# Shaping a nanobody against a bacterial gamma-butyrobetaine hydroxylase-like domain

The surface this binder covers is made mostly of beta strands and their adjoining loops, with a tryptophan contributed by a nearby helix. It belongs to a bacterial gamma-butyrobetaine hydroxylase-like N-terminal domain-containing protein. The binder is a 112-residue nanobody. Every structure and binding outcome here is computed rather than measured.

Target: MSFWDRIKPTERPLSATEAETSADGLHLRLLWEDGLKTDTSAQHLRQQCPCAGCVDEWTNKRTLDASQVPASLRITQVQPVGNYALSFVFSDGHSTGIYPWKLLRELTQPRG

Starting nanobody: EVQLVESGGGLVQAGGSLRLSCVASGITLDEGYNAWYRQPPGNERDWVATITDRLRIYADSVKGRFTVSRDNAKNTLYLQMNSLEPEDTATYYCWDNGYEIWGQGTLVTVSS

Here is the predicted structure of the unmutated complex.
């Protein structure tokens, strides 16, 4: 890929083209349109949930106590939100977070 | 009238393949998201796969074996099922997010 291909303006953030959970529901795995493969734990996604019940919208301070999210937390469902985000249903019943692609890319770590 | 009609189910031996179709009428499947679910005999309806314009999402139990696709010109959602196992036996339903409607289902039976 040439240098000039990398500096072309892109008006929208990169998105995933495939998503899946691990068999135990503990991990979200994404294939991105640029070929990157990422993996993020359900625990980390839940700890970083951006919804109004987890983040005070006036102060932007996290109201969820991250230490209370168990490592055994599972993703039970993955849903698209328009073309710009995913939402998840977690095993604790929480389902109100909307995770835009930019956030998902920041939260998920590259895995080879 | 708004409806989704599944077809393509039947009896198949383990290891075999089937292609399910879901034809929409009264609505357009363009740009929204659609999904396949299945209900094994005597069990709850389980999510199988979801598709948008750019993203395909699969339940772990079907990844690598099932492929969801959509032909917007034919207003039809597809599920290609390969390497079928007896555990795939279920009534398969398509779902449209925009109208929040289900089809009537098509039965898939996988014999050992």
């Amino acid at each position: 890929m040439s240098f000039w291909d990398r500096i072309k303006p892109t008006e929208r953030p990169l998105s995933a083209t495939e998503a899946e959970t691990s068999a135990d529901g503990l991990h979200l795995r994404l294939l991105w349109e640029d070929g990157l493969k990422t993996d993020t734990s359900a625990q980390h996604l839940r700890q970083q949930c951006p919804c109004a019940g987890c983040v005070d919208e006036w102060t932007n301070k996290r109201t969820l106590d991250a230490s209370q999210v168990p490592a055994s937390l599972r993703i039970t469902q993955v849903q698209p939100v328009g073309n710009y985000a995913l939402s998840f249903v977690f095993s604790d019943g929480h389902s109100t977070g909307i995770y835009p692609w930019k956030l998902l890319r920041e939260l998920t770590q590259p895995r080879g | 009238e708004v409806q989704l009609v599944e077809s393509g189910g039947g009896l198949v031996q383990a290891g075999g393949s089937l292609r399910l179709s879901c034809v929409a009428s009264g609505i357009t499947l363009d740009e929204g998201y659609n999904a396949w679910y299945r209900q094994p005999p005597g069990n709850e309806r389980d999510w199988v796969a979801t598709i948008t314009d750019r993203l395909r999402i699969y339940a772990d139990s079907v990844k690598g074996r099932f492929t969801v696709s959509r032909d917007n010109a034919k207003n039809t959602l597809y599920l290609q099922m390969n390497s079928l196992e007896p555990e795939d036996t279920a009534t398969y339903y398509c779902w449209d997010n925009g109208y929040e409607i289900w089809g009537q289902g098509t039965l898939v039976t996988v014999s050992s």

Residues are numbered sequentially along each chain, not by an antibody scheme. In the starting model, the binder's second complementarity-determining region (CDR2) pairs with a target strand through backbone hydrogen bonds, from binder R56 and Y58 to target T17 and A19. Each variant is made from the running best, initially this design, and compared with it.

## CDR2 across the target's face

Problem: Binder L55, in CDR2, rests against target A16, T17, E18 and W101. Is L55→I a predicted upgrade for binding?

Solution: Yes, it's a predicted upgrade, and I55 is carried forward. Isoleucine touches the same residues, while binder R54 gains contact with target N83. Branching closer to the backbone may suit this strand-like stretch while preserving a nonpolar surface for W101.

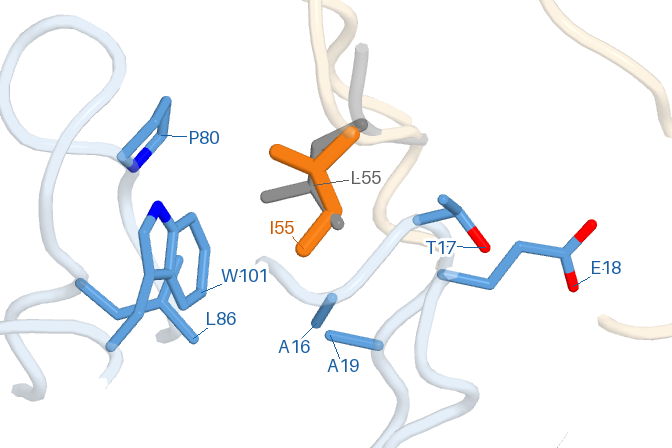
L55→I near target A16, T17, E18 and W101, with the old side chain gray, the new one orange and target residues blue. Here and below, any dashes link polar atoms that lie close in one sampled model; some don't hold up in repeat predictions, and the text doesn't count them.

Problem: Binder T52, also in CDR2, lies against target P80. Is the T52→N variant predicted to be worse at binding than the running best?

Solution: No, it's predicted to be better, and N52 joins I55 in the running best. Asparagine keeps the P80 contact and adds hydrogen bonds to target N83 and the backbone of G82. Its amide probably reaches loop partners that the shorter threonine cannot.

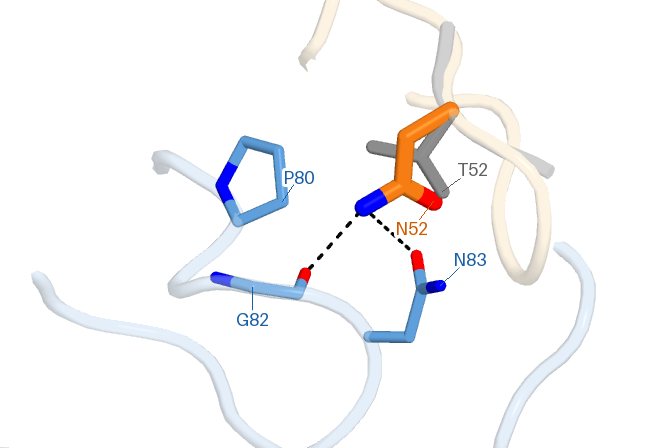
T52→N beside target P80, G82 and N83.

Problem: Binder R54, in CDR2, touches target N83 and R12, putting like charges close together. Is the predicted effect of R54→S on affinity enhancing, neutral or detrimental?

Solution: Detrimental, by prediction, so R54 stays. Serine keeps the N83 contact but leaves R12, and binder D60 ends up near the like-charged target E20. Arginine's long side chain may contribute more through contact than it costs in repulsion.

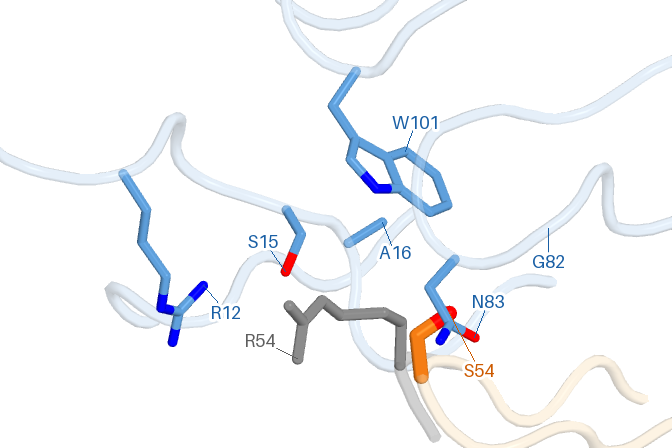
R54→S near target R12, S15 and N83.

Problem: Does R54→Y, replacing the same binder arginine beside target R12 and N83, compromise predicted binding?

Solution: Yes, predicted binding is severely compromised. Tyrosine touches N83 but not R12, and binder N52 loses its hydrogen bond to N83. Bulk alone seems no substitute for arginine's flexible reach.

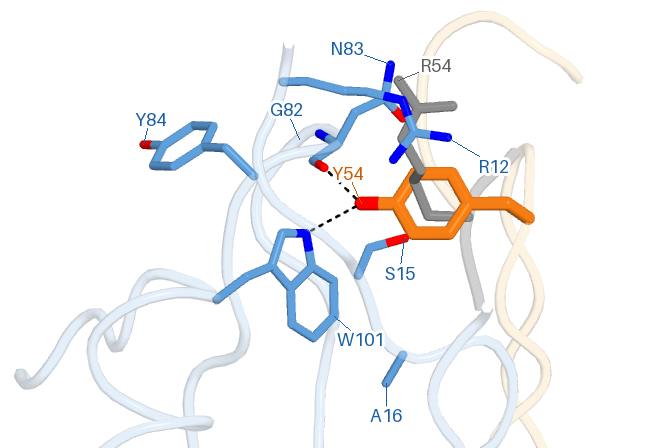
R54→Y near target R12, N83 and Y84.

Problem: Binder I57, in CDR2, sits against target A19 and V78. How does predicted affinity change with I57→V?

Solution: Predicted affinity falls sharply. Valine touches the same residues, so the contacts alone don't explain the drop. Being one carbon smaller, it may leave this nonpolar patch incompletely filled.

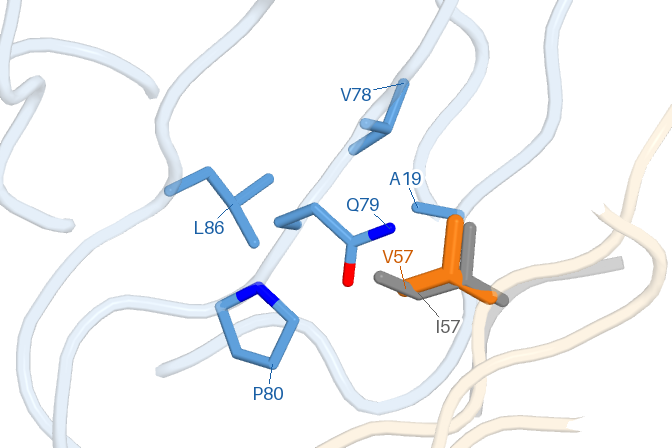
I57→V among target A19, V78 and L86.

Problem: Binder R54 still lies against target R12 and N83. Would the R54→H variant be a stronger or a weaker candidate for binding?

Solution: Weaker, the prediction suggests. Histidine hydrogen-bonds to target S15 and touches N83 and W101, but the R12 contact goes, as does the one between binder I55 and target L86. Like serine and tyrosine, it may lack arginine's combination of length and flexibility.

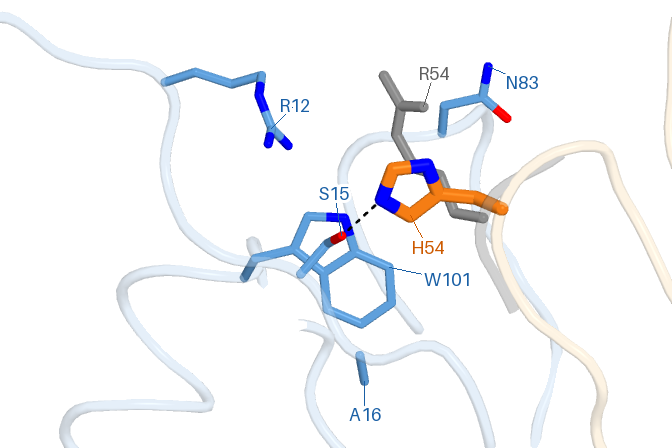
R54→H near target R12, S15, N83 and W101.

## Around the target's V78 and P80

Problem: Binder Y33, in CDR1, leans on target P80 and hydrogen-bonds to Q79. Is Y33→R a predicted upgrade over the running best?

Solution: No, it's a predicted downgrade. Arginine keeps both interactions and adds a hydrogen bond to the P80 backbone. Aromatic rings often stack well on proline, and that fit may be worth more than the added bond.

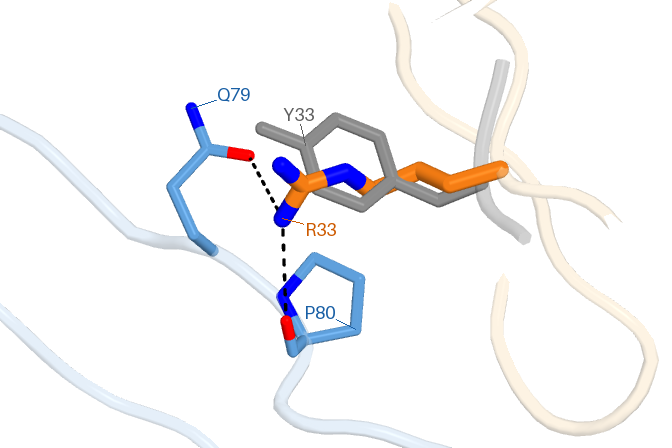
Y33→R beside target Q79 and P80.

Problem: Binder I57 covers target A19 and V78. Is the I57→F variant predicted to be worse at binding than the running best?

Solution: Yes, far worse in the prediction. The variant has no reliable placement on the target, so there are no new contacts to interpret. Taken with valine, this suggests a space closely matched to isoleucine, where a phenyl ring is too bulky.

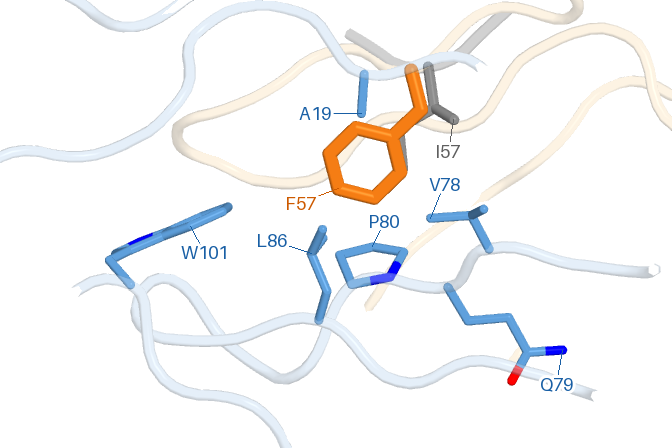
I57→F near target A19, V78, L86 and W101.

Problem: Binder N52 touches target P80 and hydrogen-bonds to N83 and the G82 backbone. How would you classify the predicted effect of N52→D: enhancing, neutral or detrimental?

Solution: It is predicted to be strongly detrimental, and no dependable binding arrangement emerges. Aspartate has nearly the same shape, but it is negatively charged and its side chain cannot donate a hydrogen bond. The target loop probably favors the neutral amide.

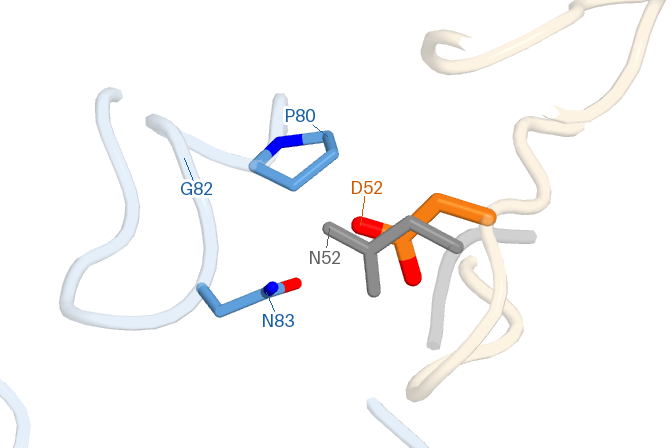
N52→D beside target P80, G82 and N83.

Problem: Does I57→E, at the binder's nonpolar contact with target A19 and V78, compromise predicted binding?

Solution: Yes, predicted binding is badly compromised, and the model cannot place the nanobody with confidence. A carboxylate would probably have to shed water here without finding a compensating partner.

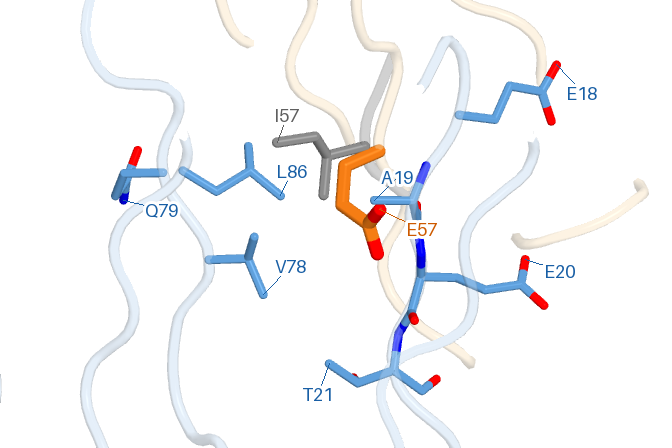
I57→E laid onto the earlier design's pose, near target A19, E20, V78 and L86.

## The paired strands and the neighboring loop

Problem: In the running best, binder I55 contacts target A16, T17, E18, A19, L86 and W101. What happens to predicted affinity with I55→Y?

Solution: Predicted affinity falls steeply, leaving no trustworthy model of the complex. A site that accommodates leucine and isoleucine may have too little room for a long, rigid ring with a polar tip.

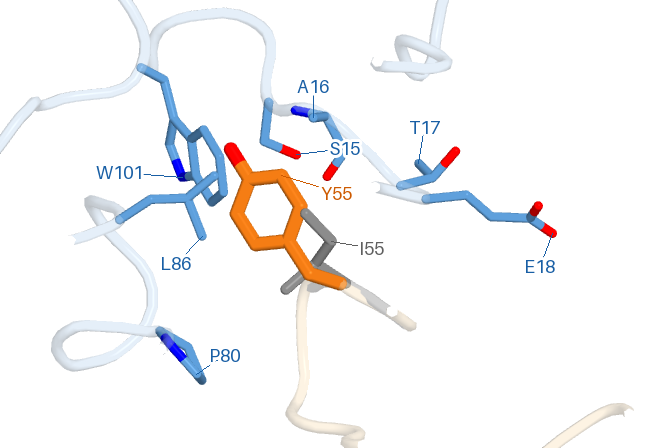
I55→Y laid onto the earlier design's pose, near target A16, T17, L86 and W101.

Problem: Binder Y58, in CDR2, pairs through its backbone with target A19. Would the Y58→N variant be a stronger or a weaker binding candidate?

Solution: Weaker, going by the prediction. The backbone bond survives, and binder R56 even gains a salt bridge with target E18, so the contacts don't account for the loss. Tyrosine favors strand geometry more than asparagine does and may steady the pairing.

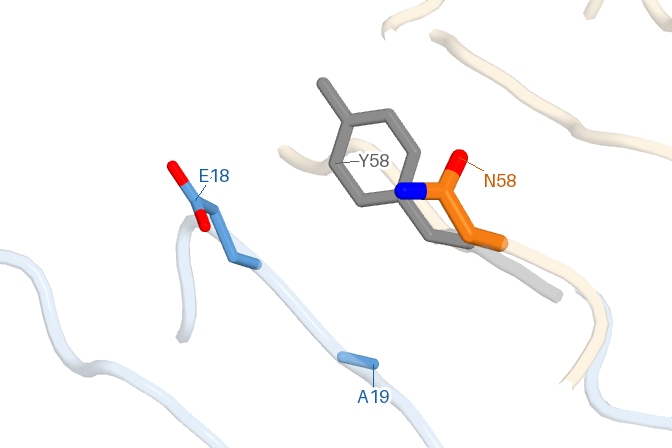
Y58→N beside target E18 and A19.

Problem: Binder N52 lies against target P80, bonded to G82 and N83. Is N52→Y a predicted upgrade for binding?

Solution: No, it's a large predicted downgrade, with no convincing docked structure. Tyrosine probably crowds the loop and cannot reproduce the short-range hydrogen bonds of the amide.

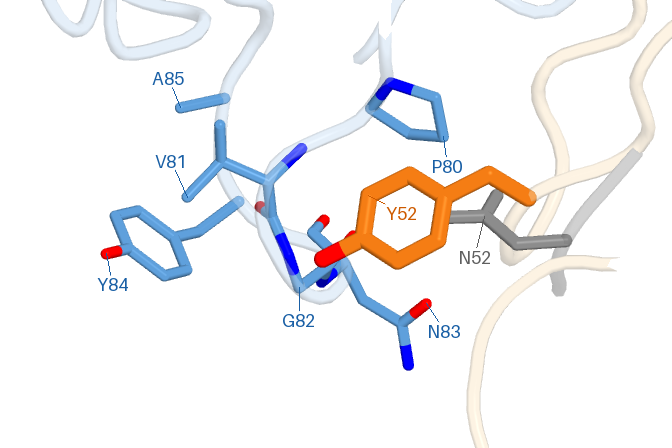
N52→Y laid onto the earlier design's pose, near target P80, G82, N83 and Y84.

Problem: Binder I55 nestles among target A16 to A19, L86 and W101. Is the I55→R variant predicted to be worse at binding than the running best?

Solution: Yes, it's predicted to be much worse, and its position on the target is uncertain. Although target E18 is close in the running best, this site seems to call for a compact hydrocarbon rather than a long, charged side chain.

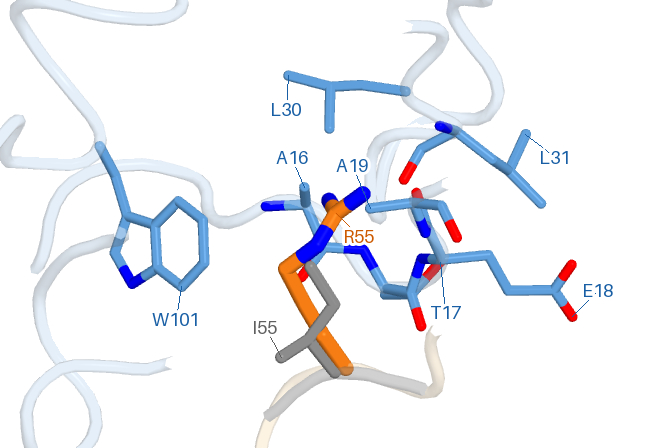
I55→R laid onto the earlier design's pose, near target A16, E18, A19 and W101.

## Beside the target's Q79

Problem: Binder T50, in CDR2, touches target P80. Is the predicted effect of T50→S on affinity enhancing, neutral or detrimental?

Solution: Enhancing, by prediction, so S50 joins N52 and I55 in the running best. Serine trades the P80 contact for hydrogen bonds to target Q79 and the V78 backbone. Binder Y33 now rests on Q79, and framework Y37 meets and hydrogen-bonds to target Q77.

Some contacts disappear, including those from binder N52 to target N83 and from binder I55 to target L86. Removing threonine's methyl group may let the hydroxyl turn toward the target strand and the nanobody settle against it.

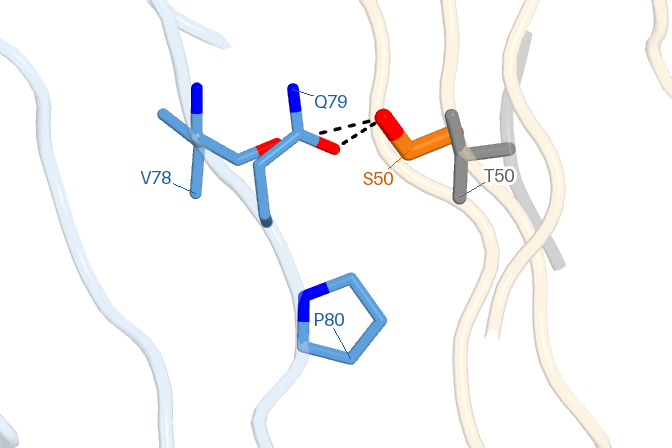
T50→S beside target V78, Q79 and P80.

Problem: Binder Y33 now lies across target Q79 and P80. Does Y33→D compromise predicted binding?

Solution: Yes, predicted binding is heavily compromised. Aspartate still touches P80 and gains a hydrogen bond to the target's G82 backbone, but it leaves Q79. Binder Y37 also loses its close fit against target Q77, and binder Y58 its backbone bond to target T21. As with arginine, an added hydrogen bond seems not to repay the loss of the ring.

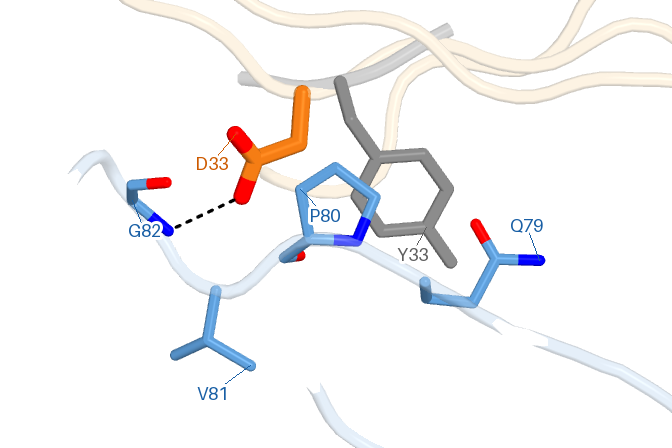
Y33→D near target Q79, P80 and G82.

Problem: How does predicted affinity change when Y33→I replaces the binder's ring over target Q79 and P80?

Solution: Predicted affinity falls by a wide margin, and the complex cannot be modelled reliably. Nonpolar character alone appears insufficient. Across these substitutions, the likely requirement is tyrosine's broad, flat face, perhaps helped by its hydroxyl.

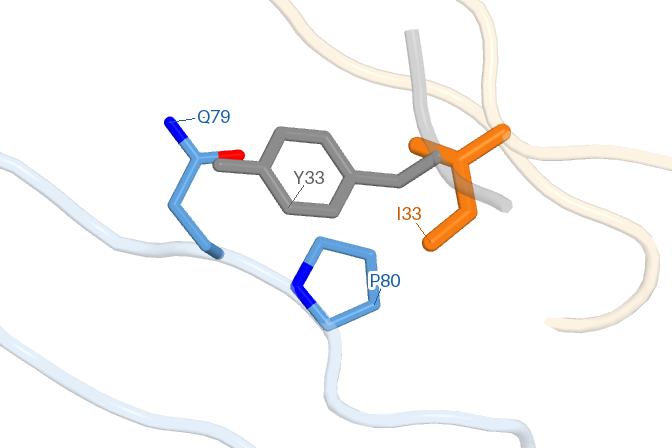
Y33→I beside target Q79 and P80.

## The complete interface

The best design overall carries T50→S + T52→N + L55→I. It is predicted to bind far better than the starting nanobody, and its interface is modelled with confidence.

Final nanobody: EVQLVESGGGLVQAGGSLRLSCVASGITLDEGYNAWYRQPPGNERDWVASINDRIRIYADSVKGRFTVSRDNAKNTLYLQMNSLEPEDTATYYCWDNGYEIWGQGTLVTVSS

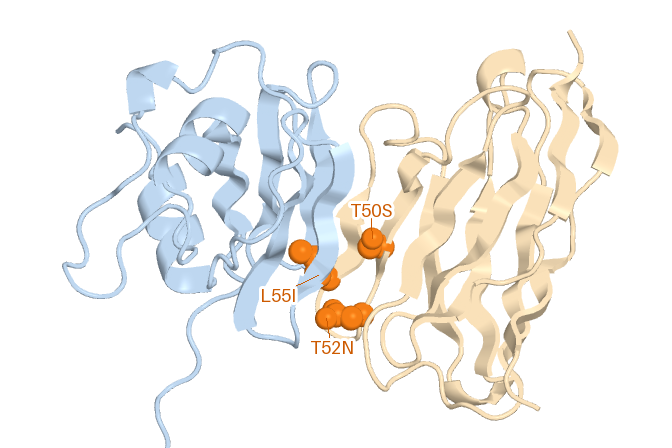
The final complex, with the target pale blue, the binder pale orange and the side chains that differ from the start as orange spheres.

## What this target wants from a binder

The predictions favor a CDR2 whose backbone, at binder R56 and Y58, pairs with target T17, A19 and T21. Closely fitted aliphatic side chains flank that pairing: binder I55 against target A16 to E18 and W101, and binder I57 against target A19 and V78 to P80. Tyrosine is preferred to asparagine at binder position 58.

Around target P80, they favor tyrosine at binder position 33, a small hydroxyl at 50 to reach target V78 and Q79, and a neutral amide at 52 to meet the target's G82 backbone. Arginine is preferred at binder position 54 despite the nearby target R12, and in the final model it hydrogen-bonds to target S15.

The framework extends the modelled interface, though no variant tests these positions. Binder Y37 and W47 meet target Q77, binder D60 bonds to the target's T21 to G25 stretch, and binder K63 forms a salt bridge with target E20.

The predictions argue against aromatic rings at binder positions 52, 55 and 57, against aspartate at 52, arginine at 55 and glutamate at 57, and against shortening I57 or giving up the ring of Y33. They favor small refinements of fit, and an extra hydrogen bond does not by itself raise predicted affinity.